# Side-chain substitutions in an antibody Fv against acyl carrier protein

Acyl carrier protein is small and acidic, and the site considered here mixes hydrophobic side chains with polar groups across helices and loops. A binder to such a surface has to bury nonpolar area while compensating the polar atoms that it strips of water. All structures were computed, so every binding effect described here is a prediction rather than a measurement.

Target sequence: MEELLEILEEINPDVDYSTCTTLIDDHLLDSFAILSLVSEIGDTFDVQIAPGDMIAKNFNSAEAIWAMIQRLEEEG

Starting Fv: VH: EVTLKESGPALVKPTQTLTLTCTFSGFSLSTDDVGVGWIRQPPGKALEWLANIDWDDEKSYNPSLKNRLTISKDTSKNQVVLTMTNMDPVDTATYYCARLVKTVIDVWGQGTMVTVSS VL: DIQMTQSPSSLSASVGDRVTITCLASEDLIDFLAWYQQKPGKAPKLLIYAASSLESGVPSRFSGSGSGTDYTLTISSLQPEDFATYYCQQYNPGSRTFGGGTKVEIK

Backbone model:
Amino acid sequence: MEELLEILEEINPDVDYSTCTTLIDDHLLDSFAILSLVSEIGDTFDVQIAPGDMIAKNFNSAEAIWAMIQRLEEEG
Amino acid sequence: EVTLKESGPALVKPTQTLTLTCTFSGFSLSTDDVGVGWIRQPPGKALEWLANIDWDDEKSYNPSLKNRLTISKDTSKNQVVLTMTNMDPVDTATYYCARLVKTVIDVWGQGTMVTVSS
Amino acid sequence: DIQMTQSPSSLSASVGDRVTITCLASEDLIDFLAWYQQKPGKAPKLLIYAASSLESGVPSRFSGSGSGTDYTLTISSLQPEDFATYYCQQYNPGSRTFGGGTKVEIK
């Protein structure tokens, strides 16, 4: 979780990731940011994010992103 | 100035293989996050993506056409080549090559018309 | 495979009108959506990327909005040079799909 927050802060430091649930819905992460995030997550946690995982439900909060990472680590 | 130009045959017979070359200038495929792709447009119809190749040689193909398409690059010549097998009259279209930057298509070639007819 | 349903397929409008074009995606695009303008006999031109980001050199009367599966291109005041066909395109990883196009004609 701490490693994920470091990645998110590098991408957009102006967001309070402890409270925000609209990262996608409010366009706080655009498509370039999401591509960078997916690449960094893959490298850092050794997981593969599939196209089917790339939905707002999985990316709208740091908690949702972390839950997706944990699921992918268990599957992988 | 970024430009891309398509070259290849204007007429192809059914079952033949189409080979198209995209020659580009003003950028290099050695640049991170840069790619080149192919898109076609049948006369009076919508655009259809065919394939991309990026700077690190990653290739992507339209799933409905994947078995018919091969894309390759020659970075030193600033060229990308598309091969499409088993051409059919429904494949008659204008074929465009285009630059991608961070997956977004931002510059298009002028297109080349390919007619598939006996 | 993500399907894109673009509407309307054509419209007629007068100079100065506000024009709205919509695209519905079969899956959440998470803002991986671009809009293109194509004039007759010409290659397409990028207008909008990332759902709402305006490409450099594109007039500010063009704007993109929406999220999830519903996206909109708006021309706030139609100009004579805006006669064209407009396409949305999803570029979610794994495939790229264009909408069917919207032809904008002068009334």

Residues were numbered sequentially along each chain, not by an antibody convention.

## Round 1: light-chain F32I + P93L

The starting design, the first lead, had no reliable placement on the target, so light-chain Phe32 (CDR-L1) and Pro93 (CDR-L3) had no assignable contacts. When F32I + P93L was put into the binder, predicted affinity fell. The variant's placement was also uncertain, leaving the decline unexplained.

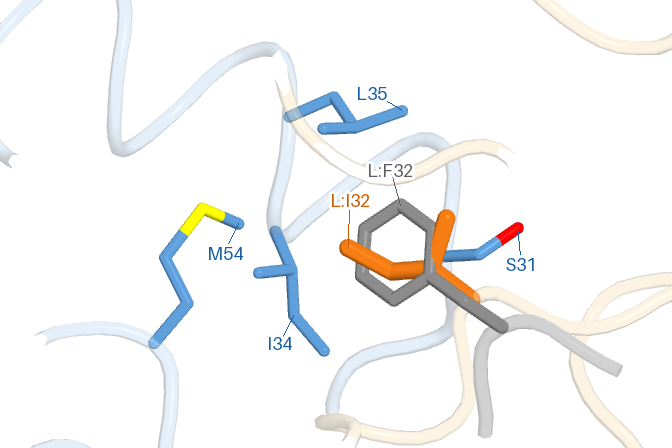
Light-chain F32I is shown with the old side chain in gray, the new one in orange, and target Ser31, Ile34, Leu35 and Met54 in blue. Here and below, any dashes link polar atoms that lie close in one sampled model; only those that persist from model to model count as bonds in the text.

## Round 2: heavy-chain K102T + light-chain F32S

Small hydroxyl-bearing residues replaced heavy-chain Lys102 (CDR-H3) and light-chain Phe32, neither of which had defined partners. When the pair was modeled, the complex was destabilized. No dependable binding geometry emerged to suggest why, and the starting design remained the current lead.

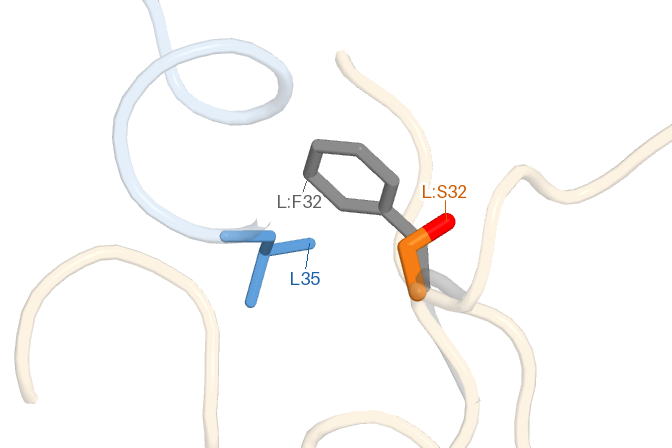
Light-chain F32S is shown near target Leu35, with the old binder superposed on the new pose.

## Round 3: light-chain L29I + D31N

In CDR-L1, light-chain Leu29 became isoleucine and Asp31 became asparagine, both without previously defined contacts. Predicted affinity for the variant went up sharply, and it became the current lead.

The Fv now adopted a well-defined pose. Light-chain Asn31 hydrogen-bonded to the backbone of target Ile24 and to target His27, against which it also rested, while Ile29 made no persistent target contact. An amide can donate hydrogen bonds that a carboxylate cannot, and it brings no negative charge to an acidic partner. D31N was therefore a plausible contributor, but L29I may have helped shape the loop, and the two were not separated.

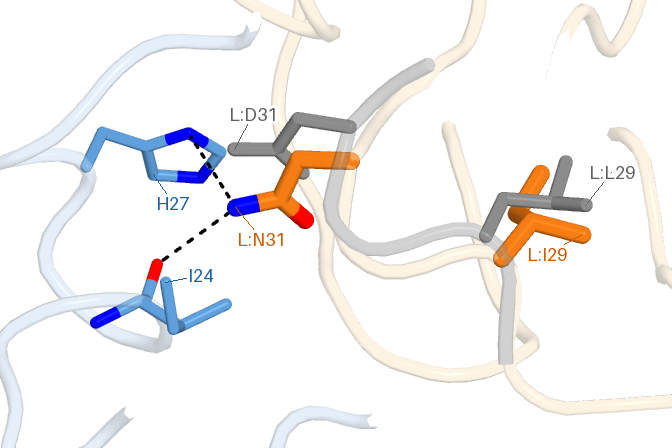
Light-chain L29I + D31N is shown with target Ile24 and His27.

## Round 4: heavy-chain K102W

Heavy-chain Lys102 lay against target Phe32. When tryptophan was put in its place, predicted affinity fell steeply. The Fv could no longer be placed reliably. A rigid indole may have been unable to fit where the flexible lysine did, or the positive charge may have mattered against this acidic protein.

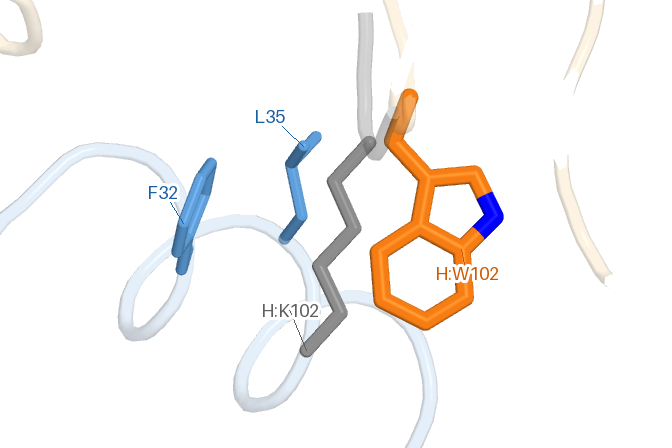
Heavy-chain K102W is overlaid on the earlier pose beside target Phe32 and Leu35.

## Round 5: light-chain N31L

Leucine replaced light-chain Asn31, the hydrogen-bonding partner of target Ile24 and His27. When N31L was modeled, the complex was strongly destabilized and lost its defined geometry. Leucine is similar in size but has no polar side-chain atoms, which suggested that the amide's hydrogen bonds mattered more than its volume.

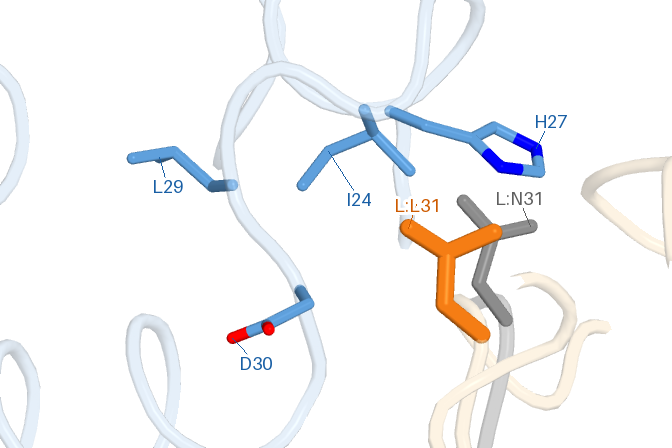
Light-chain N31L is shown with target Ile24, His27, Leu29 and Asp30.

## Round 6: light-chain Y49H + Y91K

Light-chain Tyr49, a framework residue, contacted target Phe32, while Tyr91 in CDR-L3 touched and hydrogen-bonded to target Ser31. Predicted affinity for the Y49H + Y91K variant went down sharply. New contacts could not be assigned. Loss of aromatic packing or of the hydroxyl interaction could have been responsible.

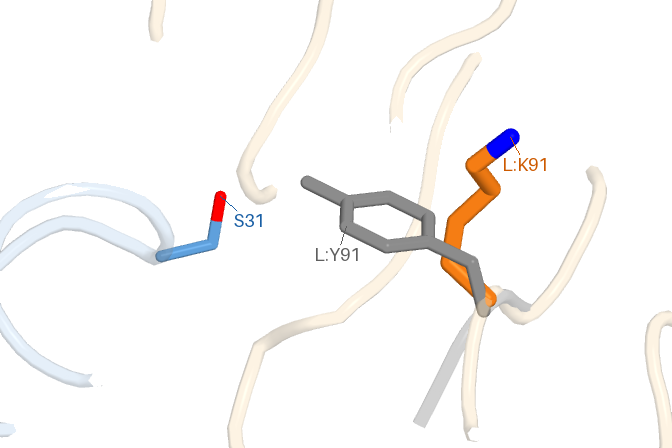
Light-chain Y91K is overlaid on the earlier pose beside target Ser31.

## Round 7: heavy-chain K102V + light-chain N31A

This pair shortened heavy-chain Lys102, which met target Phe32, and removed the light-chain Asn31 amide that engaged target Ile24 and His27. With both substitutions in the binder, expected affinity fell greatly. No trustworthy pose remained. Alanine cannot reproduce the amide's hydrogen bonds, although this round could not apportion the loss.

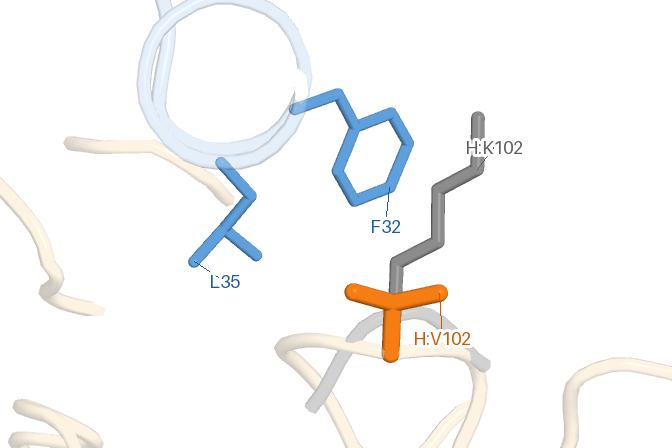
Heavy-chain K102V is overlaid on the earlier pose beside target Phe32 and Leu35.

## Round 8: heavy-chain K102V

Valine again replaced heavy-chain Lys102 next to target Phe32, this time alone. When K102V was modeled, the complex was severely destabilized and its arrangement became uncertain. Since both a small and a large hydrophobic replacement fared poorly, lysine's flexible reach or its charge was probably important.

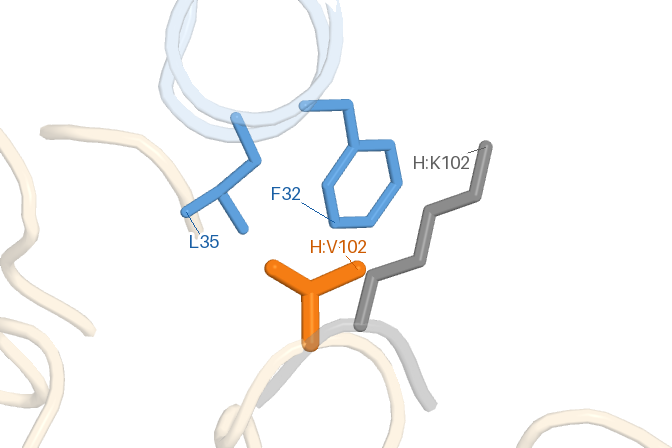
Heavy-chain K102V is shown with target Phe32 and Leu35 after superposition on the earlier pose.

## Round 9: heavy-chain V104E + light-chain D28F

Heavy-chain Val104 (CDR-H3) also adjoined target Phe32. Light-chain Asp28 (CDR-L1) contacted target Ile55 and hydrogen-bonded to the backbone of target Ala56. Predicted affinity for the double variant went far down, and no clear pose was obtained. Either change was a plausible cause, since glutamate would put a charge against a nonpolar ring and phenylalanine lacks aspartate's hydrogen-bond acceptors.

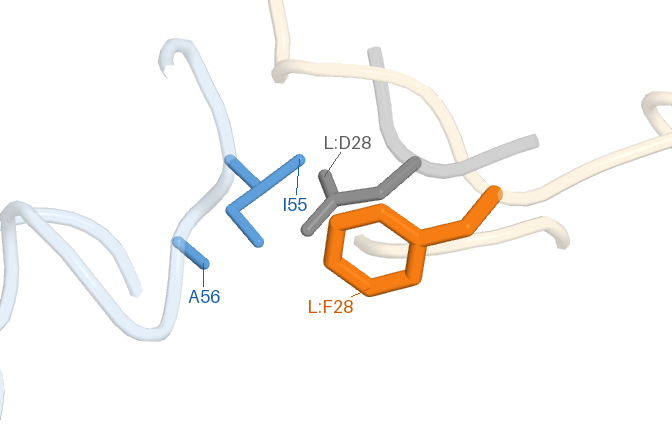
Light-chain D28F is overlaid on the earlier pose beside target Ile55 and Ala56.

## Round 10: heavy-chain V101R + light-chain A50Y

Heavy-chain Val101 (CDR-H3) only grazed target Phe32, and light-chain Ala50 (CDR-L2) sat against target Asp30. When arginine and tyrosine were introduced, predicted affinity fell substantially. The binding mode became unclear. Both side chains grew considerably, so crowding at either position was possible.

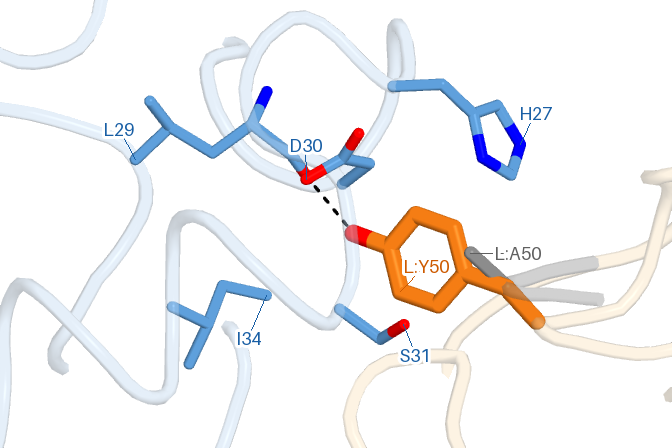
Light-chain A50Y is shown with target His27, Leu29, Asp30, Ser31 and Ile34.

## Round 11: light-chain I30F + A50H

Light-chain Ile30 (CDR-L1) nestled among target Ile24, Ile34, Met54, Ile55, Ala56 and Phe59, while light-chain Ala50 bordered target Asp30. When I30F + A50H was modeled, the complex was greatly destabilized, with no reliable contacts to inspect. The hydrophobic pocket may have suited a branched aliphatic group better than a ring, but enlarging Ala50 could equally have explained the result.

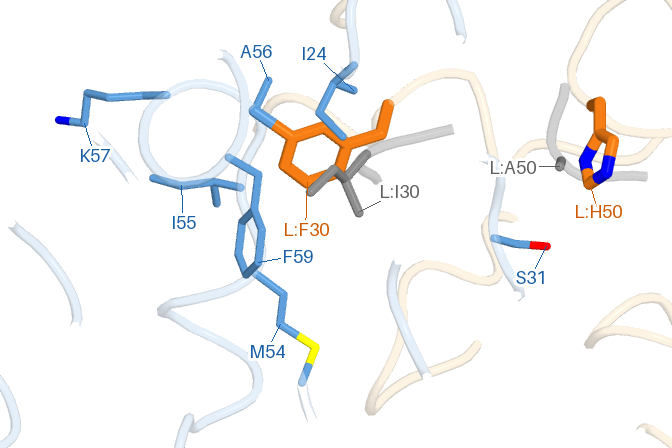
Light-chain I30F + A50H is shown with target residues including Ile24, Ser31, Met54 and Phe59.

## Round 12: light-chain Y91Q

Glutamine replaced light-chain Tyr91, the partner of target Ser31. Predicted affinity for the Y91Q variant went down markedly, and the pose became indeterminate. Glutamine can also form hydrogen bonds, so this result, consistent with the earlier lysine variant, pointed to a need for the ring's shape or its positioning of the hydroxyl.

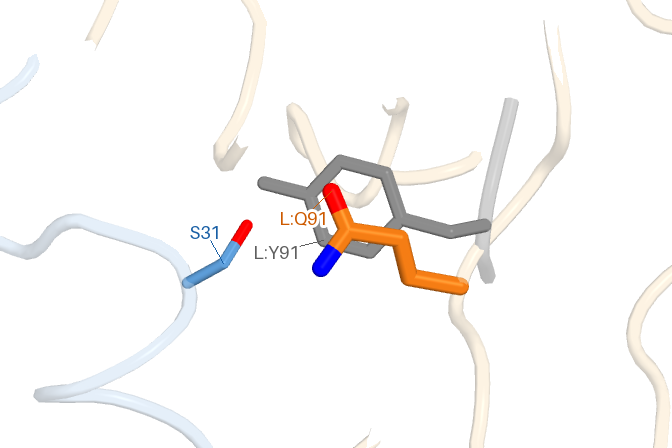
Light-chain Y91Q is shown with target Ser31.

## Round 13: heavy-chain E58D + light-chain R96I

Neither heavy-chain Glu58 (CDR-H2) nor light-chain Arg96 (CDR-L3) touched the target consistently. When E58D + R96I was put into the binder, predicted affinity rose, and the variant became the current lead. The new residues made no lasting target contact either, so contacts did not explain the gain. Either substitution might have acted indirectly through loop conformation.

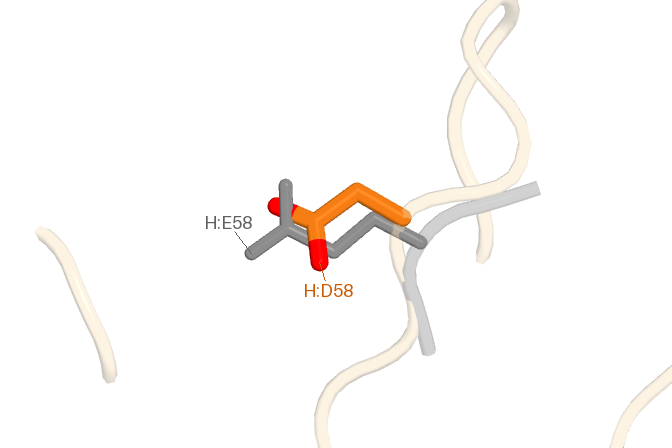
Heavy-chain E58D is shown, with no target residue near enough to be drawn.

## Round 14: light-chain N31I + F32M

Light-chain Asn31 engaged target Ile24 and His27, and its neighbor Phe32 covered target Ser31, Ile34, Leu35 and Met54. When N31I + F32M was modeled, the complex was strongly destabilized and had no settled orientation. Removing the amide may have sufficed, as with N31L, so the cost of losing the aromatic ring remained unknown.

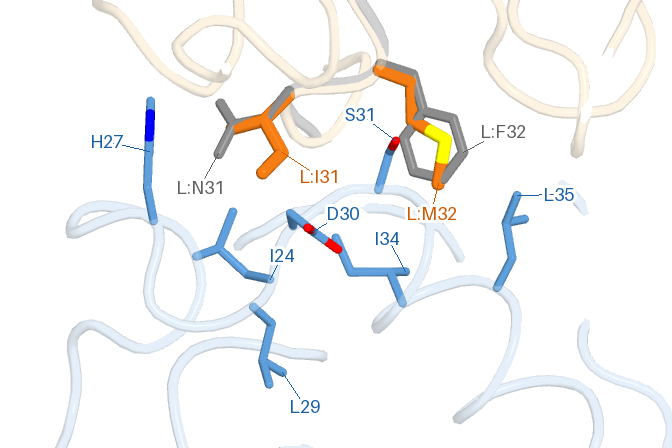
Light-chain N31I + F32M is shown with target residues including Ile24, His27, Ser31, Ile34 and Leu35.

## Round 15: heavy-chain T103A

Heavy-chain Thr103 (CDR-H3) made only glancing contact with target Leu35. Predicted affinity for the T103A variant went up, making it the current lead. Alanine brushed the same leucine, so the contacts offered no clear explanation. Removing a hydroxyl near a nonpolar side chain, or relieving β-branching in the loop, may have helped.

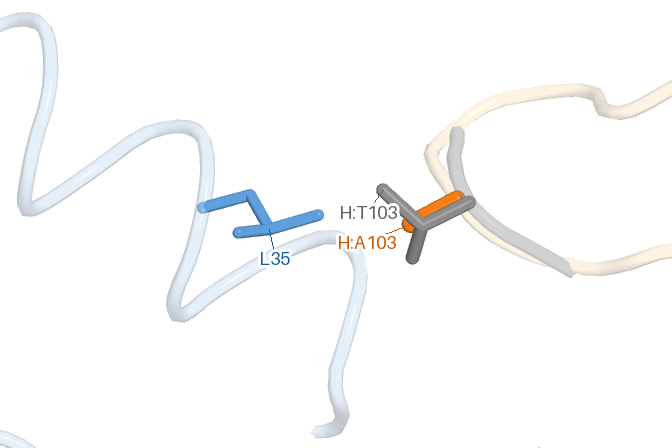
Heavy-chain T103A is shown with target Leu35.

## Round 16: light-chain N31G + N92R

Light-chain Asn31 still hydrogen-bonded to target Ile24 and His27, whereas Asn92 in CDR-L3 scarcely reached target Pro51 and Met54. When N31G + N92R was introduced, predicted affinity fell, and the current lead was kept.

Light-chain Arg92 gained a hydrogen bond to the backbone of target Pro51 and lay along target Met54. However, light-chain Gly31 merely skimmed target Ser31, and the asparagine's hydrogen bonds disappeared, as did one between light-chain Ser52 and target His27. The new interactions apparently failed to offset the disruption around that histidine.

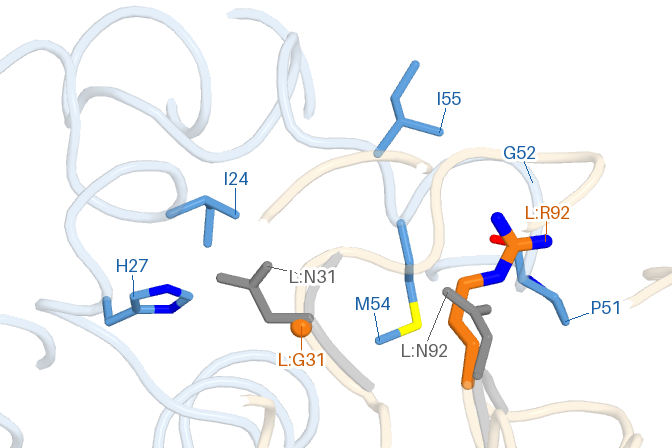
Light-chain N31G + N92R is shown with target residues including Ile24, His27, Pro51 and Met54.

## The resulting design and the preferences of the site

The best design came from round 15 and carried light-chain L29I + D31N + R96I with heavy-chain E58D + T103A. It was predicted to bind far better than the starting Fv, through a confidently modeled interface.

Final Fv: VH: EVTLKESGPALVKPTQTLTLTCTFSGFSLSTDDVGVGWIRQPPGKALEWLANIDWDDDKSYNPSLKNRLTISKDTSKNQVVLTMTNMDPVDTATYYCARLVKAVIDVWGQGTMVTVSS VL: DIQMTQSPSSLSASVGDRVTITCLASEDIINFLAWYQQKPGKAPKLLIYAASSLESGVPSRFSGSGSGTDYTLTISSLQPEDFATYYCQQYNPGSITFGGGTKVEIK

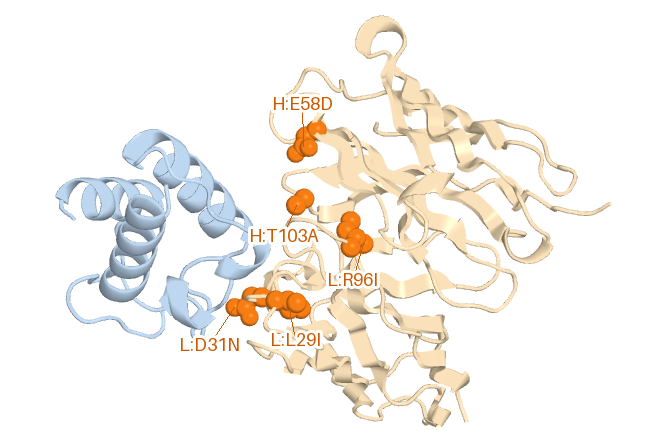
The whole complex is shown with the target in pale blue, the binder in pale orange, and side chains that differ from the start as orange spheres.

The predictions favored an interface centered on CDR-L1. Light-chain position 31 was best served by a neutral amide bonding to target Ile24 and His27, with light-chain Ser52 and the Gly66 backbone also engaging that histidine. Branched Ile30 and aromatic Phe32 of the light chain covered the hydrophobic patch around target Ile34 and Met54, flanked by light-chain Asp28 and Pro93, although none of these was varied alone.

On the target's helix, the models favored light-chain Tyr91 against target Ser31 and flexible, cationic heavy-chain Lys102 against target Phe32. Paired substitutions gave weaker support for keeping nonpolar heavy-chain Val104 and aromatic light-chain Tyr49 around that ring, and a small light-chain Ala50 beside target Asp30. Once this interface had formed, predicted gains came only from positions with little or no target contact. The predictions argued against removing the light-chain Asn31 amide, replacing the Tyr91 ring with a flexible polar chain, or exchanging heavy-chain Lys102 for a hydrophobic residue.